The target is an HNH endonuclease from Pseudomonadota, or possibly one domain of it: MKENIPVCGLCGREIPDHVPQSKHHLIPRSKGGKKSPVILLHHQCHKEIHSKFSDSALAISYNSVNKLRNSSQLKGFIRWIRKRPPGFLSRTKRPTK

The starting design is an 88-residue minibinder: HMSEEERRRELREALERFFEEFEAAAAGEKEANTDDIVKRIYELSPEARKIFRKYGNKMYDAWMDGDMKEFKRLYREFKKELRELARQ

Predicted starting complex, target first:
């Protein structure tokens, strides 16, 4: 049976079923975004968003997919990650020790 | 069609190949292609999907935070749960 494979809201690649994935509230819950739209992302893309923006910045200035994708803070990451396989395999983790 | 014994054997084999590929990539040896292996694992045991989802984000976070003690703990439990699935 053919599977429906979701597409990452940030990078536009497919998210294979086994690849870590999580939902991002376009307005963070800490800033009243309990009912804000959510987008499904590679977990790596989700972590990158929060590494570059405070919750306040997300709520005020980067509260839509287009604003995130066009941001100077994420543009280089998006160009880089789009060249990776959609799975960026279970091996996307980098050794730190 | 596939017998239960055959299904368990193939699931165990697919899991061990996945672990080998994952561990080689974690060791920095080379990029591994696990997508097809995981698709086969899910065909043989749909319950495996829940285990991958239970541990995936946690292992990713531990790895990226440099918390190798936690990563190894999570990975050991991940393997244990998957292997247990192959015994059923």
């Amino acid at each position: 049976m053919k599977e429906n494979i979701p597409v990452c809201g940030l990078c536009g690649r497919e998210i294979p079923d086994h690849v870590p994935q999580s939902k991002h509230h376009l307005i963070p819950r800490s800033k009243g975004g309990k009912k804000s739209p959510v987008i499904l992302l590679h977990h790596q893309c989700h972590k990158e968003i929060h590494s570059k923006f405070s919750d306040s910045a997300l709520a005020i200035s980067y509260n839509s997919v287009n604003k995130l994708r066009n941001s100077s803070q994420l543009k280089g990451f998006i160009r880089w990650i789009r060249k990776r396989p959609p799975g960026f395999l279970s091996r996307t983790k980098r050794p730190t020790k | 069609h596939m017998s239960e014994e055959e299904r368990r054997r193939e699931l165990r084999e697919a899991l061990e190949r996945f672990f080998e590929e994952f561990e080689a990539a974690a060791a920095g040896e080379k990029e591994a292609n696990t997508d097809d292996i995981v698709k086969r694992i899910y065909e043989l045991s749909p319950e495996a999907r829940k285990i991958f989802r239970k541990y995936g984000n946690k292992m990713y976070d531990a790895w990226m935070d440099g918390d190798m003690k936690e990563f190894k703990r999570l990975y050991r439990e991940f393997k244990k749960e998957l292997r247990e699935l192959a015994r059923q």

The binder meets the target through helices 2 and 3. Its Asp35, Val38 and Phe52 surround the target's His18, while its Tyr42, Arg49 and Arg53 gather at the target's Asp17. Further along, its Asn57, Tyr60 and Asp61 reach the target's Gln21, His43, Gln44 and Lys47.

All the structures and binding outcomes here are computed, and none is measured. Each trial makes replacements in the incumbent, our best binder so far.

We begin with Val38→Thr/Asn57→Trp, which, relative to the starting design, seems to disfavor complex formation in the model. Val38, in helix 2, rests against the target's His18, and Asn57, in helix 3, hydrogen-bonds to the target's Gln21 backbone. The variant cannot be placed reliably, so added polarity at 38 and bulk at 57 are only suspects.

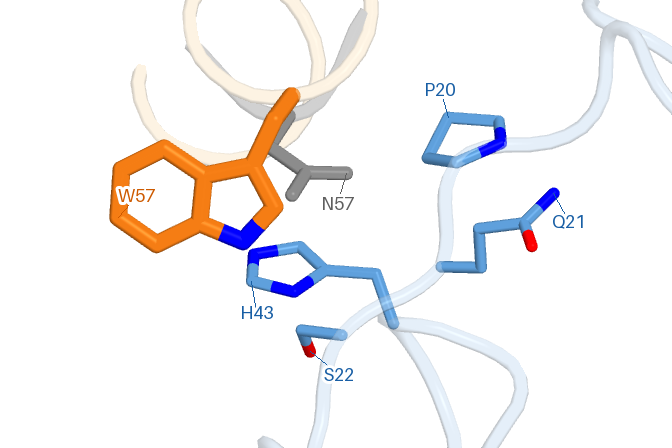
Asn57→Trp, overlaid on the earlier complex near target Pro20, Gln21, Ser22 and His43, with the old side chain gray, the new one orange and target residues blue. Only one of the repeated predictions is pictured each time, with dashes for its possible hydrogen bonds; a bond that most other predictions lack is treated as absent in the text.

With Gly56→Arg/Trp63→Tyr, both in helix 3, the predicted complex is likely much tighter. Gly56 only grazes the target's Pro20, whereas arginine lies along Pro20 and Gln21 and hydrogen-bonds to the Asp17 backbone. Trp63 brushes the target's Lys93 and Arg94, whereas tyrosine settles against Leu89 and Arg91. The binder shifts, and its Arg53 loses a bond to the Asp17 backbone. Either replacement could drive the gain, and both enter the new incumbent.

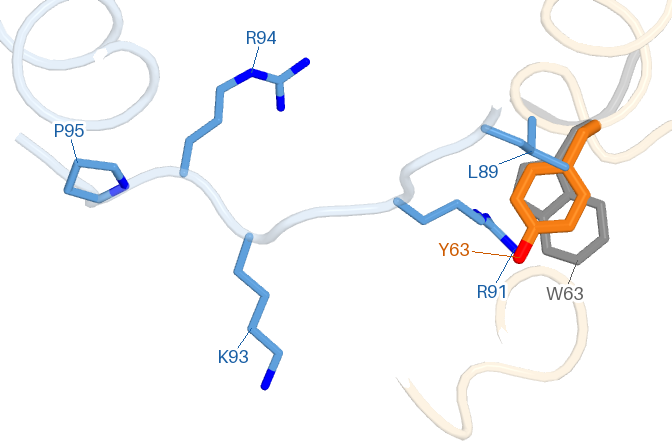
Trp63→Tyr beside target Leu89, Arg91, Lys93 and Arg94.

Modelling Arg56→Val/Tyr63→Met suggests poorer binding. Valine still touches the target's Pro20, but it cannot supply arginine's hydrogen bond and loses Gln21. Methionine finds no lasting partner where the tyrosine ring meets the target's Leu89 and Arg91. The binder moves, bringing its Asn57 against Pro20, apparently without making up the loss.

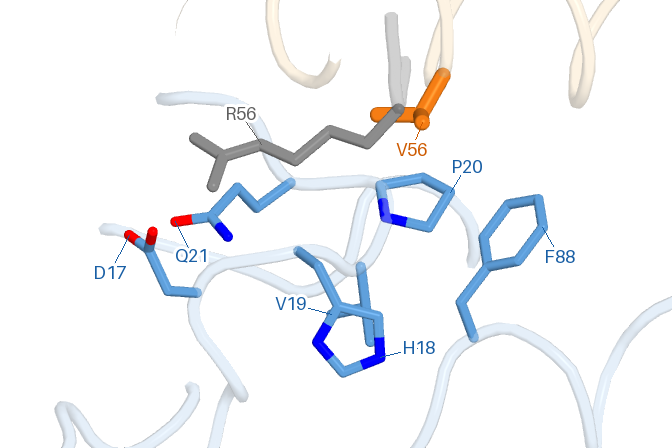
Arg56→Val beside target Asp17, Pro20 and Gln21.

Following Tyr42→Asn/Arg53→Met, predicted binding is sharply reduced. Tyr42 in helix 2 hydrogen-bonds to the target's Asp17, and Arg53 in helix 3 forms a salt bridge with it. No dependable complex emerges, but a shorter side chain and a lost positive charge could leave that carboxylate poorly partnered.

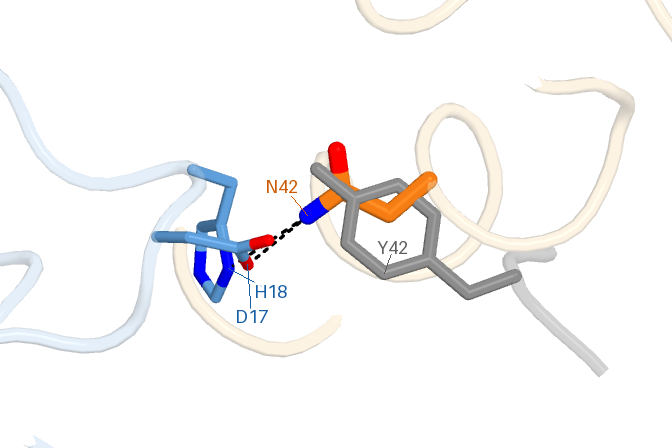
Tyr42→Asn beside target Asp17 and His18.

Relative to the incumbent, Tyr42→Ala/Arg49→Lys is predicted to disfavor complex formation. Alanine gives up tyrosine's hold on the target's Asp17. In helix 3, Arg49 pairs with the target's Glu3, while lysine only skims Asp17. Keeping the charge does not keep the salt bridge.

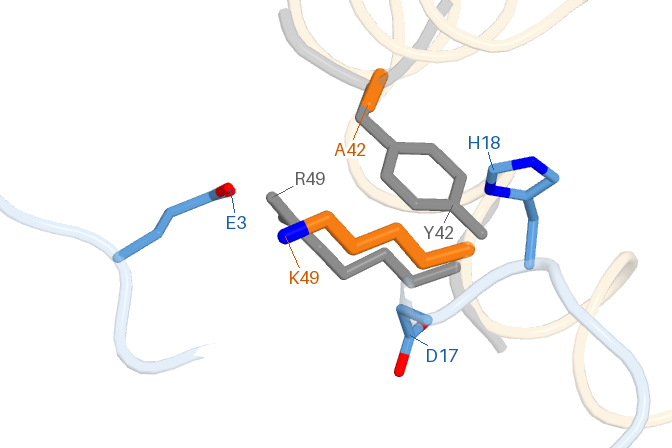
Arg49→Lys and Tyr42→Ala beside target Glu3, Asp17 and His18.

The modelled complex bearing Arg56→Ser/Tyr63→Met is likely much looser. Serine retains only the target's Pro20, and methionine again sits idle. As the binder shifts, its Arg53 regains the bond to the target's Asp17 backbone. This variant differs from the Val56 one only at 56 and falls further, perhaps because valine offers Pro20 more nonpolar surface.

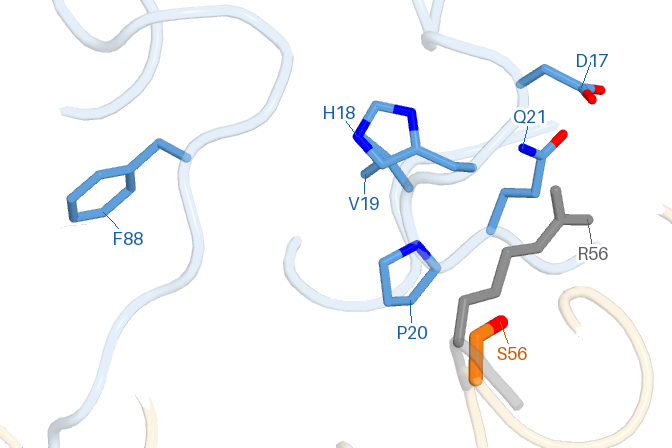
Arg56→Ser beside target Asp17, Pro20 and Gln21.

For Phe52→Arg/Tyr63→Asn, the calculation suggests far poorer binding. Helix 3 loses the ring that leans on the target's His18 and the ring that meets its Leu89 and Arg91. Polar substitutes may cover these surfaces badly, though the variant's placement is too uncertain to show it.

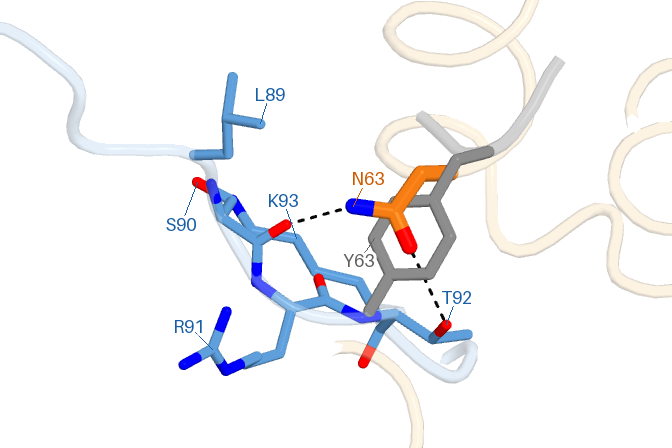
Tyr63→Asn beside target Leu89, Ser90 and Arg91.

After Glu31→Asp/Asp61→Trp, expected binding drops steeply. Glu31, in the loop before helix 2, pairs with the target's Arg84. Asp61, in helix 3, hydrogen-bonds to the target's His43 and pairs with its Lys47. One acid is shortened and the other becomes a bulky neutral ring, which could disrupt both salt bridges, but there is no trustworthy complex to inspect.

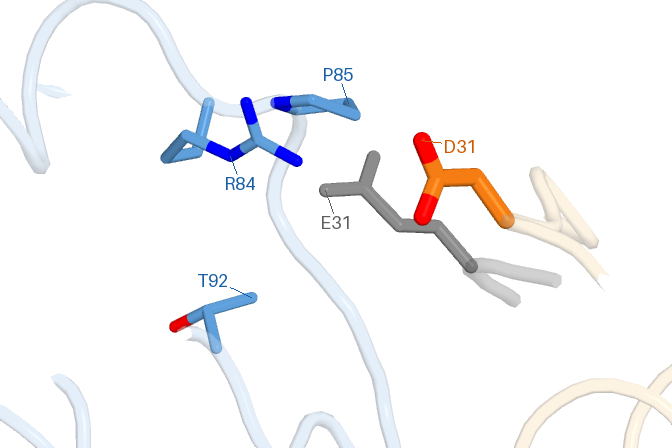
Glu31→Asp, overlaid on the earlier complex near target Arg84, Pro85 and Thr92.

Arg53→Phe/Tyr60→Phe seems to strongly disfavor the modelled complex. Phe53 touches the target's Asp17 but cannot form arginine's salt bridge. Further along helix 3, Phe60 keeps tyrosine's contacts with the target's Pro20, His43 and Gln44. The lost charge is the more visible change, although the binder also moves and the missing hydroxyl may matter.

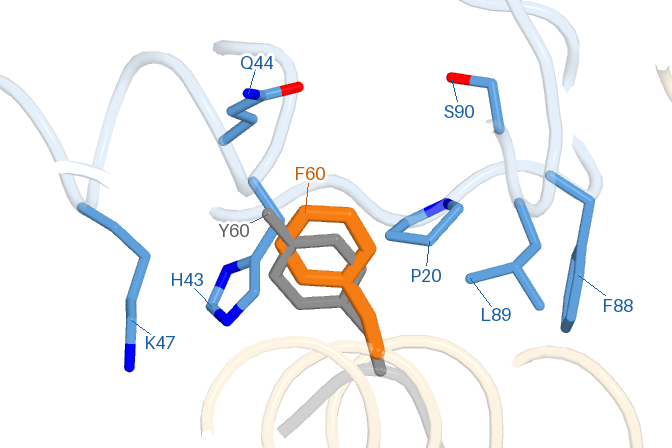
Tyr60→Phe beside target Pro20, His43 and Gln44.

With Phe52→Gly/Arg56→Pro, the computed complex is likely far looser. We remove the ring against the target's His18 and the arginine spanning its Asp17, Pro20 and Gln21. Glycine and proline also tend to destabilize helices, so helix 3 itself may suffer. The variant finds no convincing position on the target.

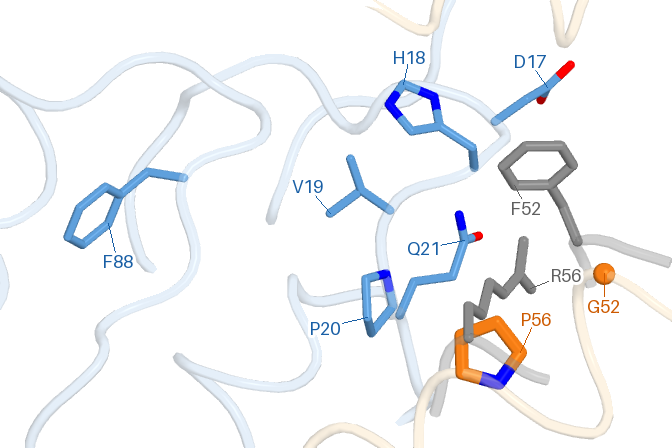
Arg56→Pro and Phe52→Gly beside target Asp17, His18, Pro20 and Gln21.

Evaluating Asp35→Ala/Arg49→Tyr suggests much poorer predicted binding. Asp35, in helix 2, hydrogen-bonds to the target's His18, which alanine hardly reaches. Tyr49 loses the salt bridge to the target's Glu3 and gains no stable contact. Either lost polar interaction could explain the decline.

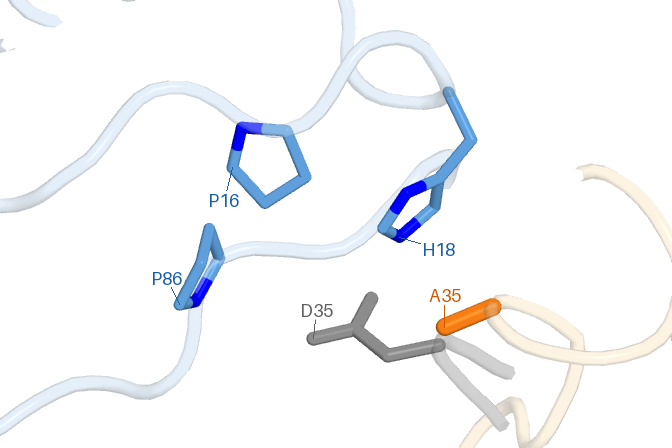
Asp35→Ala beside target Pro16, His18 and Pro86.

Following Glu20→Lys/Thr34→Ile, predicted binding is greatly enhanced. Position 20, in helix 1, has no persistent target contact before or after. In helix 2, Thr34 only skirts the target's His18, while isoleucine nestles against His18, Gly87 and Leu89 and makes a main-chain hydrogen bond with Gly87. The binder's Met64 also picks up the target's Arg94. Nonpolar packing between the target's loops is a plausible explanation, but the charge reversal at 20 may contribute. Both replacements join the incumbent.

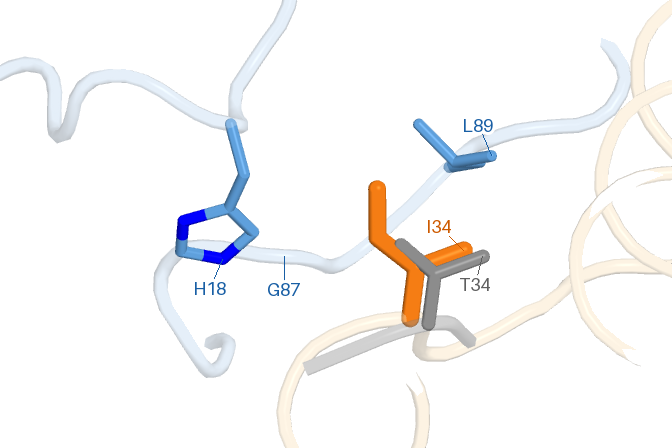
Thr34→Ile beside target His18, Gly87 and Leu89, with the old binder overlaid on the new complex.

Against this incumbent, Ala32→Leu/Arg56→His is predicted to strongly disfavor complex formation. Loop residue Ala32 makes a main-chain hydrogen bond with the target's Leu89, and leucine keeps only the packing. Arg56 by now has a salt bridge to the target's Asp17 and a main-chain bond with Gln21. Histidine, shorter and mostly neutral, trades these for Pro20 and the His18 backbone. The binder shifts, and its Met64 leaves the target's Arg94.

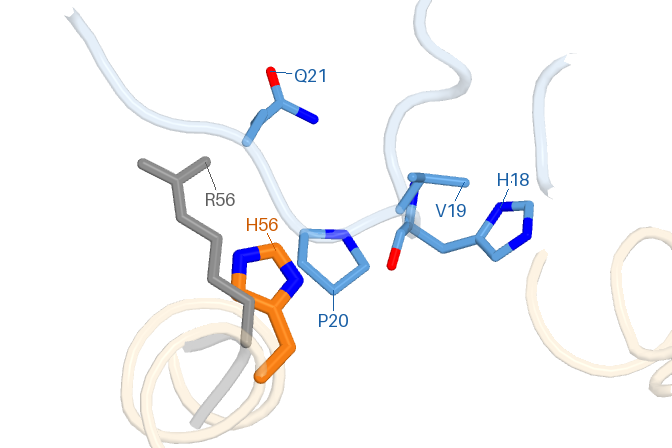
Arg56→His beside target His18, Pro20 and Gln21, with the old binder overlaid on the new complex.

The complex bearing Asn33→Gly/Arg56→Tyr is expected to be much looser. Glycine loses loop residue Asn33's contact with the target's Pro85. Tyr56 meets the target's His18 and Phe88 instead of Asp17 and Gln21. In the altered arrangement, the binder's Phe52 and Met64 lose their contacts with His18 and Arg94. An aromatic ring seems a poor stand-in for the long cation, though Gly33 may share the blame.

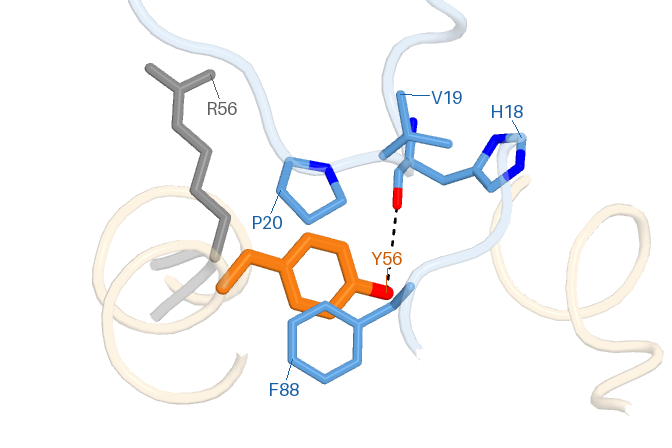
Arg56→Tyr beside target His18, Pro20 and Phe88, with the old binder overlaid on the new complex.

Modelling Lys30→Ile/Asn57→Gln suggests far poorer binding. Lys30, in the loop, only brushes the target's Arg91, while Asn57 now lies against the target's Gln21 and hydrogen-bonds to its Lys23. Glutamine's extra methylene may misplace the amide, but without a reliable complex the cause stays open.

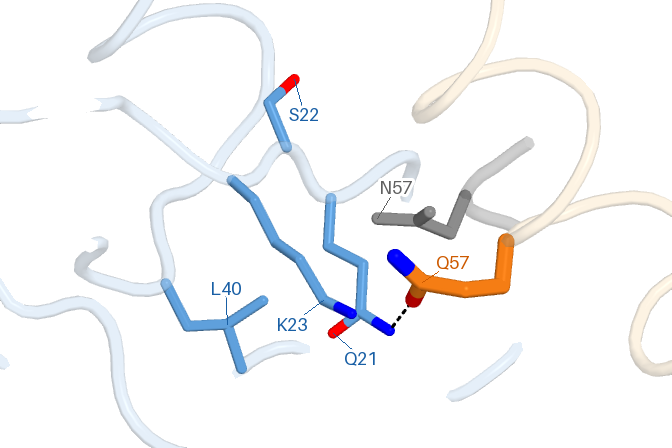
Asn57→Gln beside target Gln21, Ser22, Lys23 and Leu40.

After Ile34→Leu/Asp61→Gln, computed binding is greatly reduced. Leucine branches differently from isoleucine and may fit less well among the target's His18, Gly87 and Leu89. Glutamine lacks the charge with which Asp61 now pairs with the target's Lys23. Both explanations are tentative, since the variant has no well-defined placement.

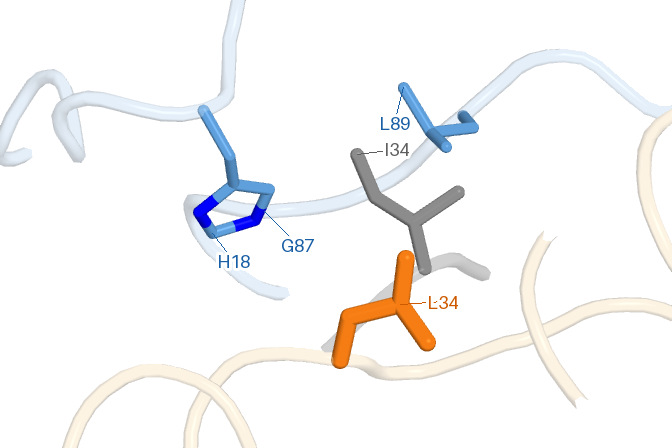
Ile34→Leu beside target His18, Gly87 and Leu89.

Relative to the incumbent, Glu29→Leu/Asp35→His seems to disfavor the predicted complex. Loop residue Glu29 has only a glancing contact with the target's Arg91, and leucine has none that lasts. Asp35 hydrogen-bonds to the target's His18 and Gly87 backbone, whereas histidine merely rests against Pro16 and His18. The binder shifts and its Met64 loses the target's Arg94, perhaps because that link between loops is gone.

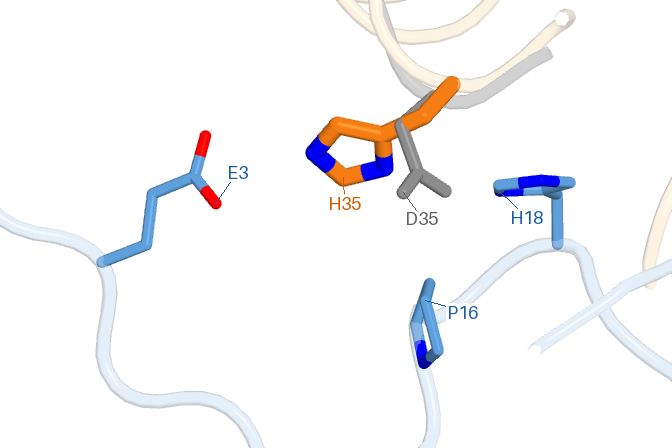
Asp35→His beside target Glu3, Pro16 and His18, with the old binder overlaid on the new complex.

The best design overall carries Glu20→Lys/Thr34→Ile/Gly56→Arg/Trp63→Tyr. It is predicted to bind far better than the start, with a confidently modelled interface: HMSEEERRRELREALERFFKEFEAAAAGEKEANIDDIVKRIYELSPEARKIFRKYRNKMYDAYMDGDMKEFKRLYREFKKELRELARQ

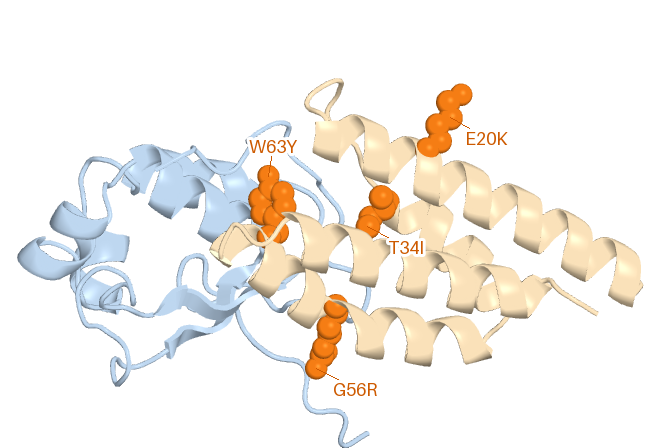
The whole final complex, with the target pale blue, the binder pale orange and side chains that differ from the start as orange spheres.

So what does this target want? Our replacements come in pairs, so individual preferences are inferences. The predictions favor arginines at binder positions 49, 53 and 56, facing the target's acidic Asp17 and Glu3. Around the target's His18, they favor nonpolar Ile34, Val38 and Phe52, with Asp35 accepting hydrogen bonds. The binder's Ala32 and Ile34 also fasten its main chain to the target's loop at Leu89 and Gly87.

At the target's Gln21–Lys23 strand, the predictions favor a short amide at binder position 57 and an acid at 61. The binder's Tyr60 covers the target's Pro20 and His43, while its Tyr63 and Met64 end up against the target's His43 helix and Arg94.

They argue against removing those charges, giving up the rings at 52 and 63, or putting glycine or proline into helix 3. Even conservative replacements, such as lysine at 49, glutamine at 57 and leucine at 34, appear only in variants predicted to bind more weakly, so reach and shape probably matter alongside chemistry.